Engineer: The target is a CdiI immunity protein domain-containing protein from Burkholderiales: MPTIISKGQQQFPDLAAFIGGWFHQDFDIHGNSLEEVVAAFKAESDAALVAPLVDDIDAFLATGDEGMEERFQDIFRPDIIPTSFRPTTRAFLLAVREALVAGPG

The starting nanobody, numbered sequentially along its chain, is: EVQLVESGGGLVQPGGSLTLSCAASGFTFSDYRMAWYRQAPGKKRELVAFIKRDGNTIYMDSVKGRFTISRDNAKNSVYLQMNSLRAEDTAVYYCAALEYFSLDLSWGQGTLVTVSS

Analyst: All structures and outcomes here are computed predictions, with no experimental confirmation.

Engineer: What happens with F50W and R53I in the binder's CDR2?

Analyst: The pair is predicted to bind worse than the start. Phe50 originally rests against target Asp58, Ala59 and Ala62, and Arg53 forms a salt bridge with target Asp55. The variant has no reliable placement, so crowding by tryptophan and loss of the charge pair are only possible explanations.

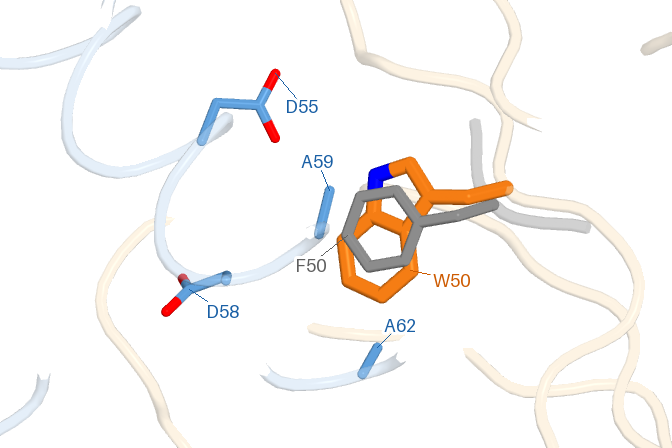
F50W near target Asp55, Asp58, Ala59 and Ala62, with the old side chain gray, the new one orange and target residues blue. The close-ups each come from a single predicted structure, whose polar contacts are dashed; the description keeps to bonds found in a majority of the models.

Engineer: And F50L with F101W?

Analyst: That gives a large predicted loss against the start. Leucine removes the aromatic ring lying on the target helix, while tryptophan enlarges the CDR3 residue touching target Val101. The new contacts are uncertain, and neither substitution can be blamed separately.

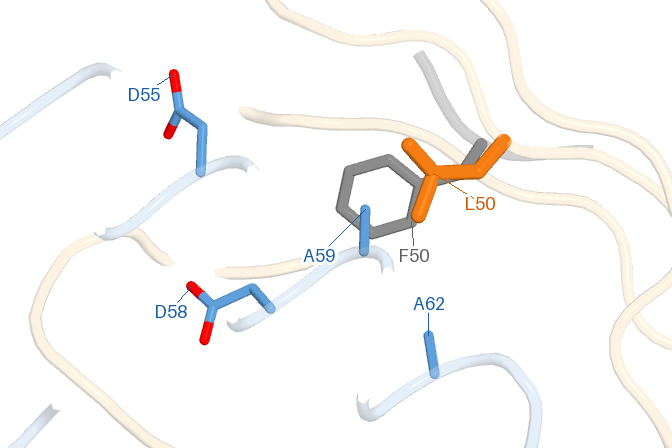
F50L beside target Asp55, Asp58, Ala59 and Ala62.

Engineer: What does R33E do in CDR1?

Analyst: Predicted affinity is far lower than for the start. Arg33 forms salt bridges with target Asp55 and Asp58, although it also sits near the like-charged target Arg97. No dependable complex emerges with glutamate, which plausibly repels those aspartates.

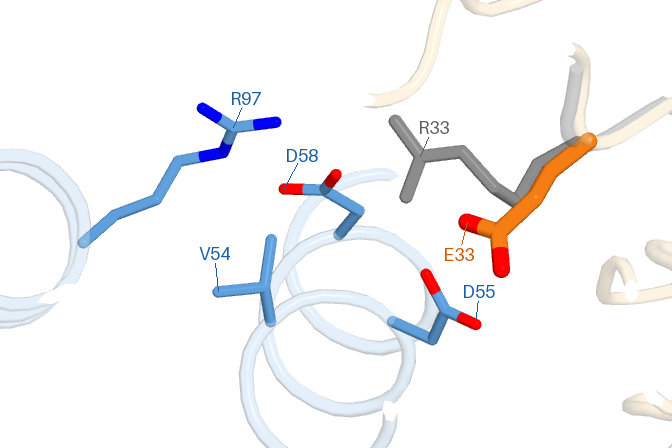
R33E overlaid on the earlier pose, with target Asp55, Asp58 and Arg97.

Engineer: How about F50W alone?

Analyst: It is strongly disfavored by the calculation, so the start remains the best design so far. The binder cannot be placed reliably, but the surface around target Ala59 and Ala62 may fit phenylalanine too closely for a larger ring. The contacts don't explain why the loss is milder alongside R53I.

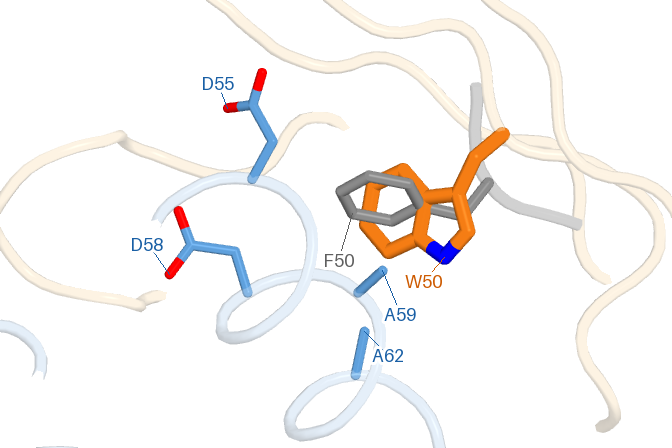
F50W next to target Asp58, Ala59 and Ala62.

Engineer: What about L98Y, S102N and L103P in CDR3?

Analyst: This design is predicted to bind better and becomes the best design so far. Tyr98 keeps leucine's contact with target Asp58 and also reaches Ala62. Asn102, like serine, only grazes target Arg97. Pro103 stays against that arginine but gives up target Asp58 and Leu61.

Elsewhere, the backbone of binder Glu99 gains a hydrogen bond to target Arg97, while that of binder Tyr59 loses one to target Gln11. A broader ring and a stiffer loop may help, but their effects aren't separable.

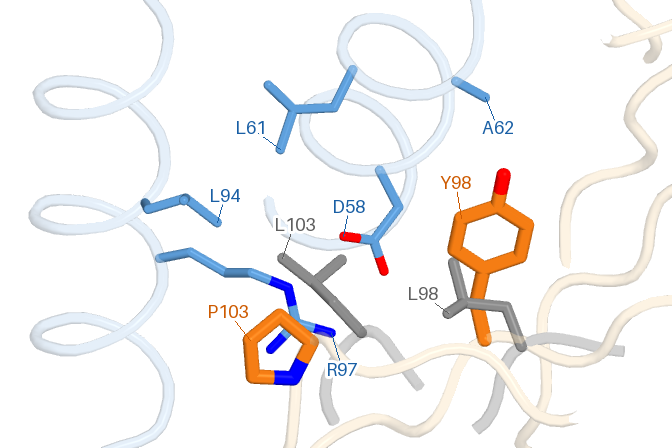
L98Y and L103P with target Asp58, Leu61, Ala62 and Arg97.

Engineer: Building on that, what do D54S and Y98R give?

Analyst: A large predicted loss. Binder Asp54, in CDR2, has no persistent target contact, whereas Tyr98 lies against target Asp58 and Ala62. Losing the ring seems the likelier cause, though there is no trustworthy structure to support that.

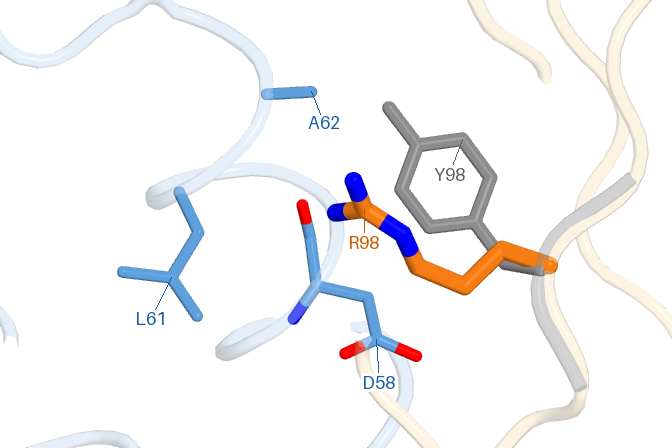
Y98R overlaid on the earlier pose, near target Asp58, Leu61 and Ala62.

Engineer: How does R33N fare?

Analyst: It is predicted to be beneficial and is carried forward. Asparagine gives up the salt bridges to target Asp55 and Asp58, but still touches Asp55 and hydrogen-bonds to it. It also removes a positive charge near target Arg97. A neutral polar group may suit this patch of mixed charges better than either arginine or glutamate.

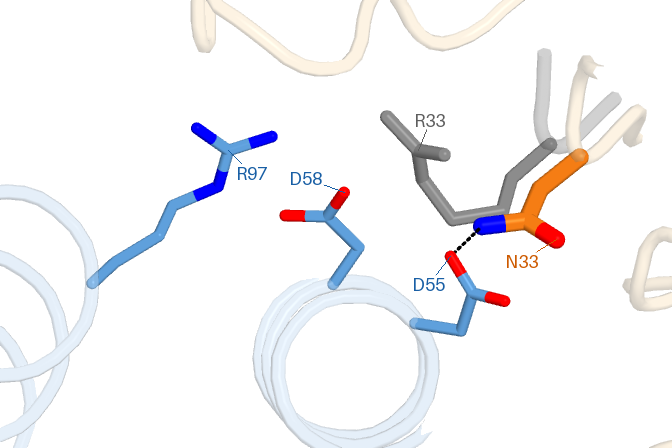
R33N among target Asp55, Asp58 and Arg97.

Engineer: And R53Y combined with Y98R?

Analyst: The design is predicted to bind far worse than the best design so far. Tyrosine cannot reproduce Arg53's salt bridge with target Asp55, and arginine replaces the ring resting on target Asp58. Either could matter, and the binding arrangement is unresolved.

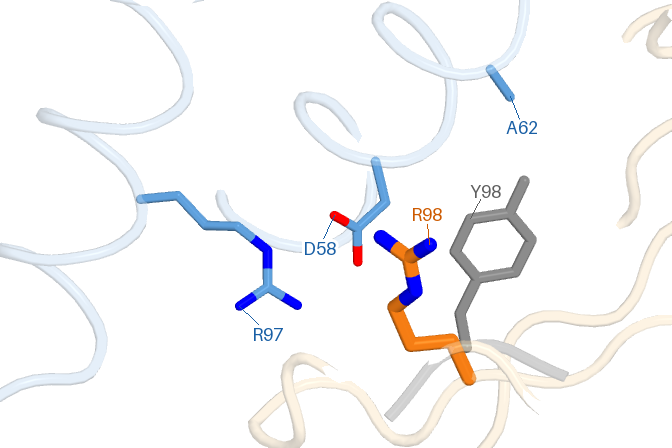
Y98R superimposed on the earlier pose, with target Asp58, Ala62 and Arg97.

Engineer: What comes of F50Y, I58Y and Y100L?

Analyst: Predicted affinity is much lower, with no reliable placement. Beforehand, binder Phe50 covers the target helix around Ala59, and binder Ile58 touches target Phe12. Binder Tyr100 nestles against target Ala51, Val54 and Val101, its backbone hydrogen-bonding to Arg97. All these largely nonpolar contacts could be disturbed, so the cause stays open.

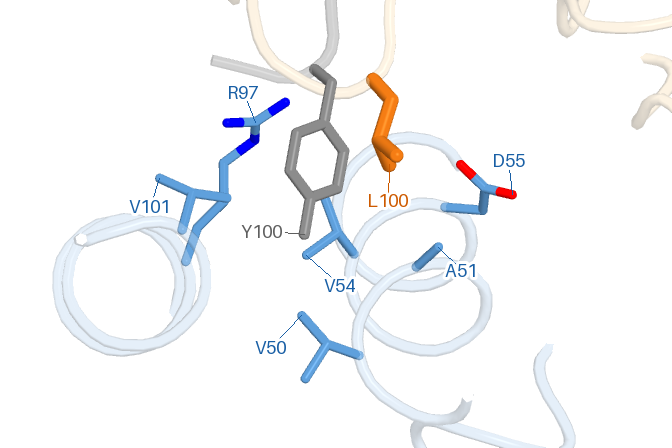
Y100L with target Ala51, Val54, Arg97 and Val101.

Engineer: What is the effect of F101Y?

Analyst: It is predicted to be about neutral, and phenylalanine stays. Binder Phe101 leans on target Val101, while the more polar tyrosine only brushes it. That suggests this particular contact contributes little.

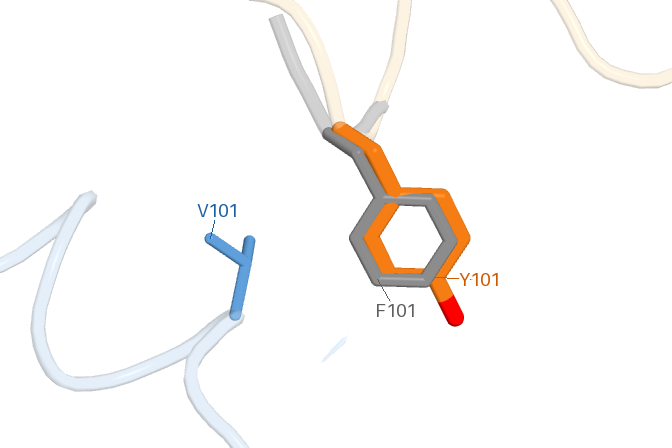
F101Y beside target Val101.

Engineer: And I58Q in CDR2?

Analyst: The calculation disfavors it. Glutamine trades isoleucine's contact with target Phe12 for hydrogen bonds to target Gln11 and the Ala59 backbone. Binder Asn33 gains a hydrogen bond to target Asp58, but binder Lys52 loses its bond to the target Gln11 backbone. Polar groups must shed water to pair up, so the new bonds may not repay what is lost.

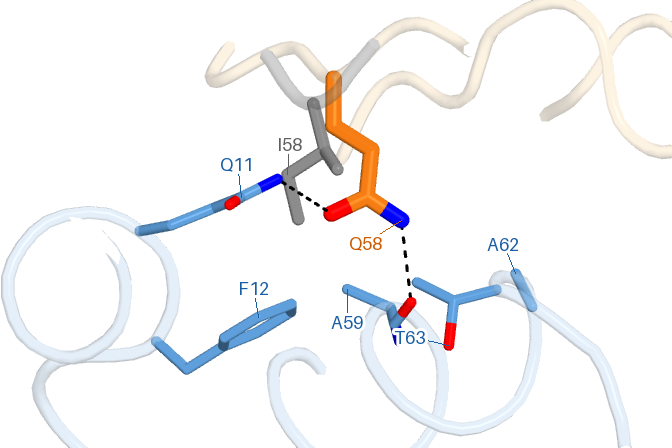
I58Q near target Gln11, Phe12 and Ala59.

Engineer: What about I58V with E99D?

Analyst: That is a predicted gain, and both substitutions are kept. Binder Val58 retains the contact with target Phe12 and adds one with Gln11. Binder Asp99 makes the same backbone hydrogen bond to target Arg97 as glutamate. Compact, nonpolar valine may fit better, though E99D could also contribute.

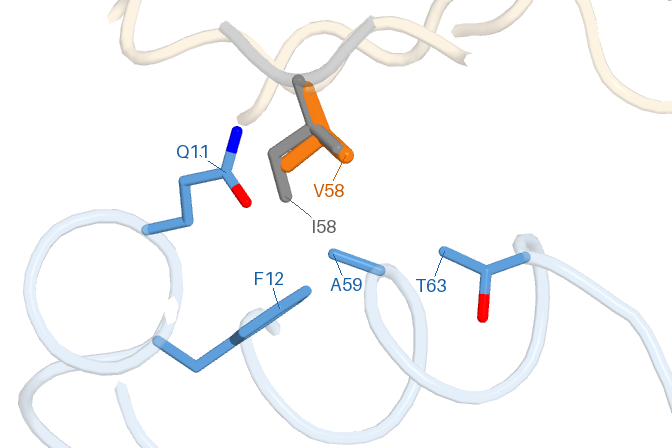
I58V with target Gln11, Phe12, Ala59 and Thr63.

Engineer: How do R53H, Y98R and P103Q do together?

Analyst: They are predicted to be strongly deleterious. They replace Arg53's salt bridge to target Asp55, Tyr98's contact with target Asp58 and Pro103's with target Arg97. Histidine is mostly uncharged and glutamine may loosen the loop, but without a credible complex these explanations remain guesses.

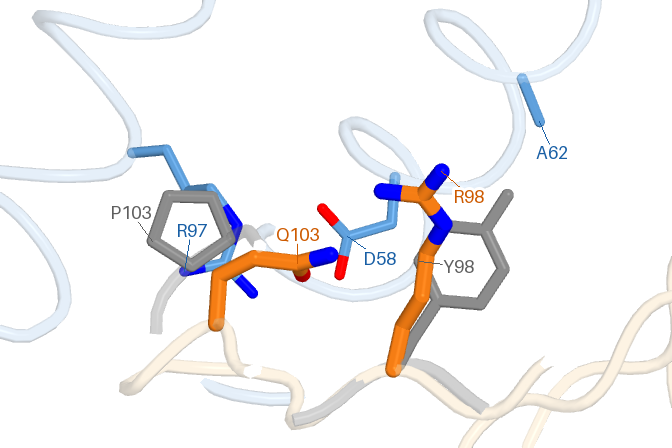
Y98R and P103Q overlaid on the earlier pose, with target Asp58, Ala62 and Arg97.

Engineer: What happens with N33I and Y98R?

Analyst: Predicted affinity falls far below that of the best design so far. Ile33 still touches target Asp55 but loses the hydrogen bond, perhaps leaving that charge against a nonpolar group. Arg98 contacts target Asp58 and even forms a salt bridge with it. Still, every design containing Y98R shows a large predicted loss, which casts suspicion on it, although it never appears alone.

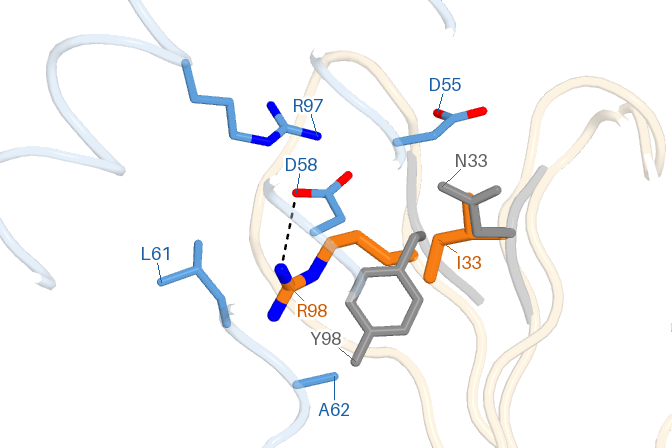
N33I and Y98R among target Asp55, Asp58, Ala62 and Arg97.

Engineer: And K52A in CDR2?

Analyst: It is predicted to bind far worse. Lys52 forms a salt bridge with target Asp56 and a hydrogen bond to the target Gln11 backbone, while alanine makes no lasting contact. Binder Met60 also loses target Thr63. Gains elsewhere, including binder Pro103 against target Leu94, don't compensate, suggesting that the long, charged lysine is an anchor.

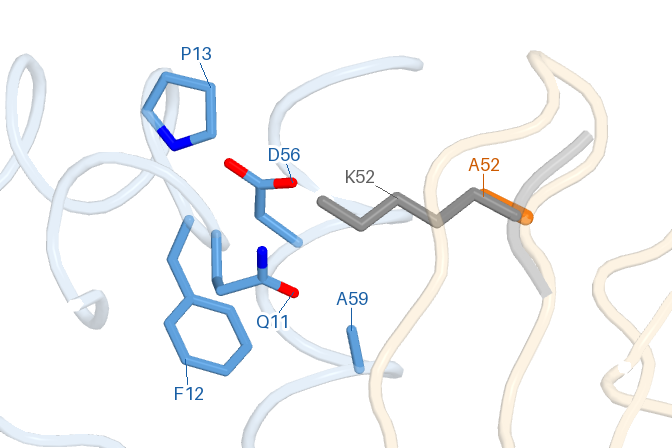
K52A near target Gln11, Phe12 and Asp56.

Engineer: What do D99N and L105P do in CDR3?

Analyst: The pair is favored by the calculation and is kept. Asn99 preserves the backbone hydrogen bond to target Arg97, and neither leucine nor proline at binder position 105 steadily touches the target. Binder Pro103 now reaches target Leu94. The added proline may shape the loop, but its effect isn't isolated from the removal of charge.

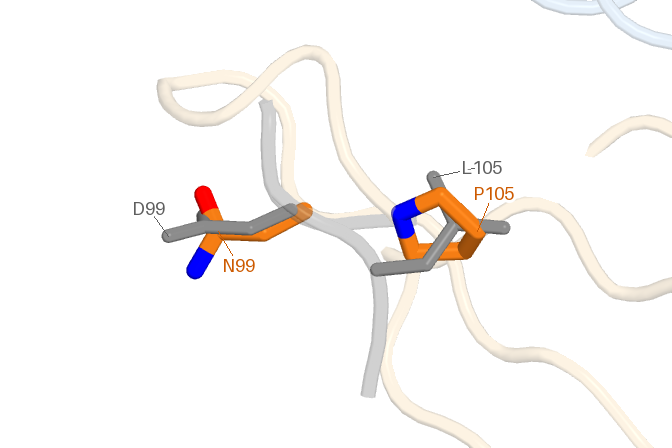
D99N and L105P, with no target residue close enough to draw.

Engineer: Which design is best overall?

Analyst: The one carrying R33N, I58V, L98Y, E99N, S102N, L103P and L105P. Its interface is confidently modelled, and it is predicted to bind far better than the start: EVQLVESGGGLVQPGGSLTLSCAASGFTFSDYNMAWYRQAPGKKRELVAFIKRDGNTVYMDSVKGRFTISRDNAKNSVYLQMNSLRAEDTAVYYCAAYNYFNPDPSWGQGTLVTVSS

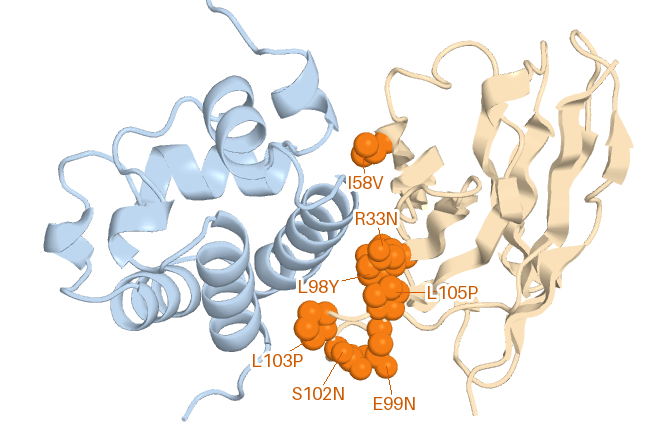
The final complex, with the target pale blue, the binder pale orange and side chains that differ from the start as orange spheres.

Engineer: What does this target want from a binder?

Analyst: The predictions favor lysine at binder position 52 for target Asp56 and Gln11, neutral, polar asparagine at 33 for target Asp55, and phenylalanine at 50 against the target helix around Ala59. Single substitutions support each of these.

With less certainty, they favor a small nonpolar residue at binder position 58 beside target Phe12, Arg53 paired with target Asp55, Tyr98 over target Asp58, and Tyr100 on target Ala51, Val54 and Val101. The preferred CDR3 contains prolines and meets target Arg97 through backbone hydrogen bonds.

They argue against glutamate at binder position 33, tryptophan at 50, alanine at 52, glutamine at 58 and probably arginine at 98. An added hydrogen bond or salt bridge doesn't ensure higher predicted affinity when existing contacts are lost with it.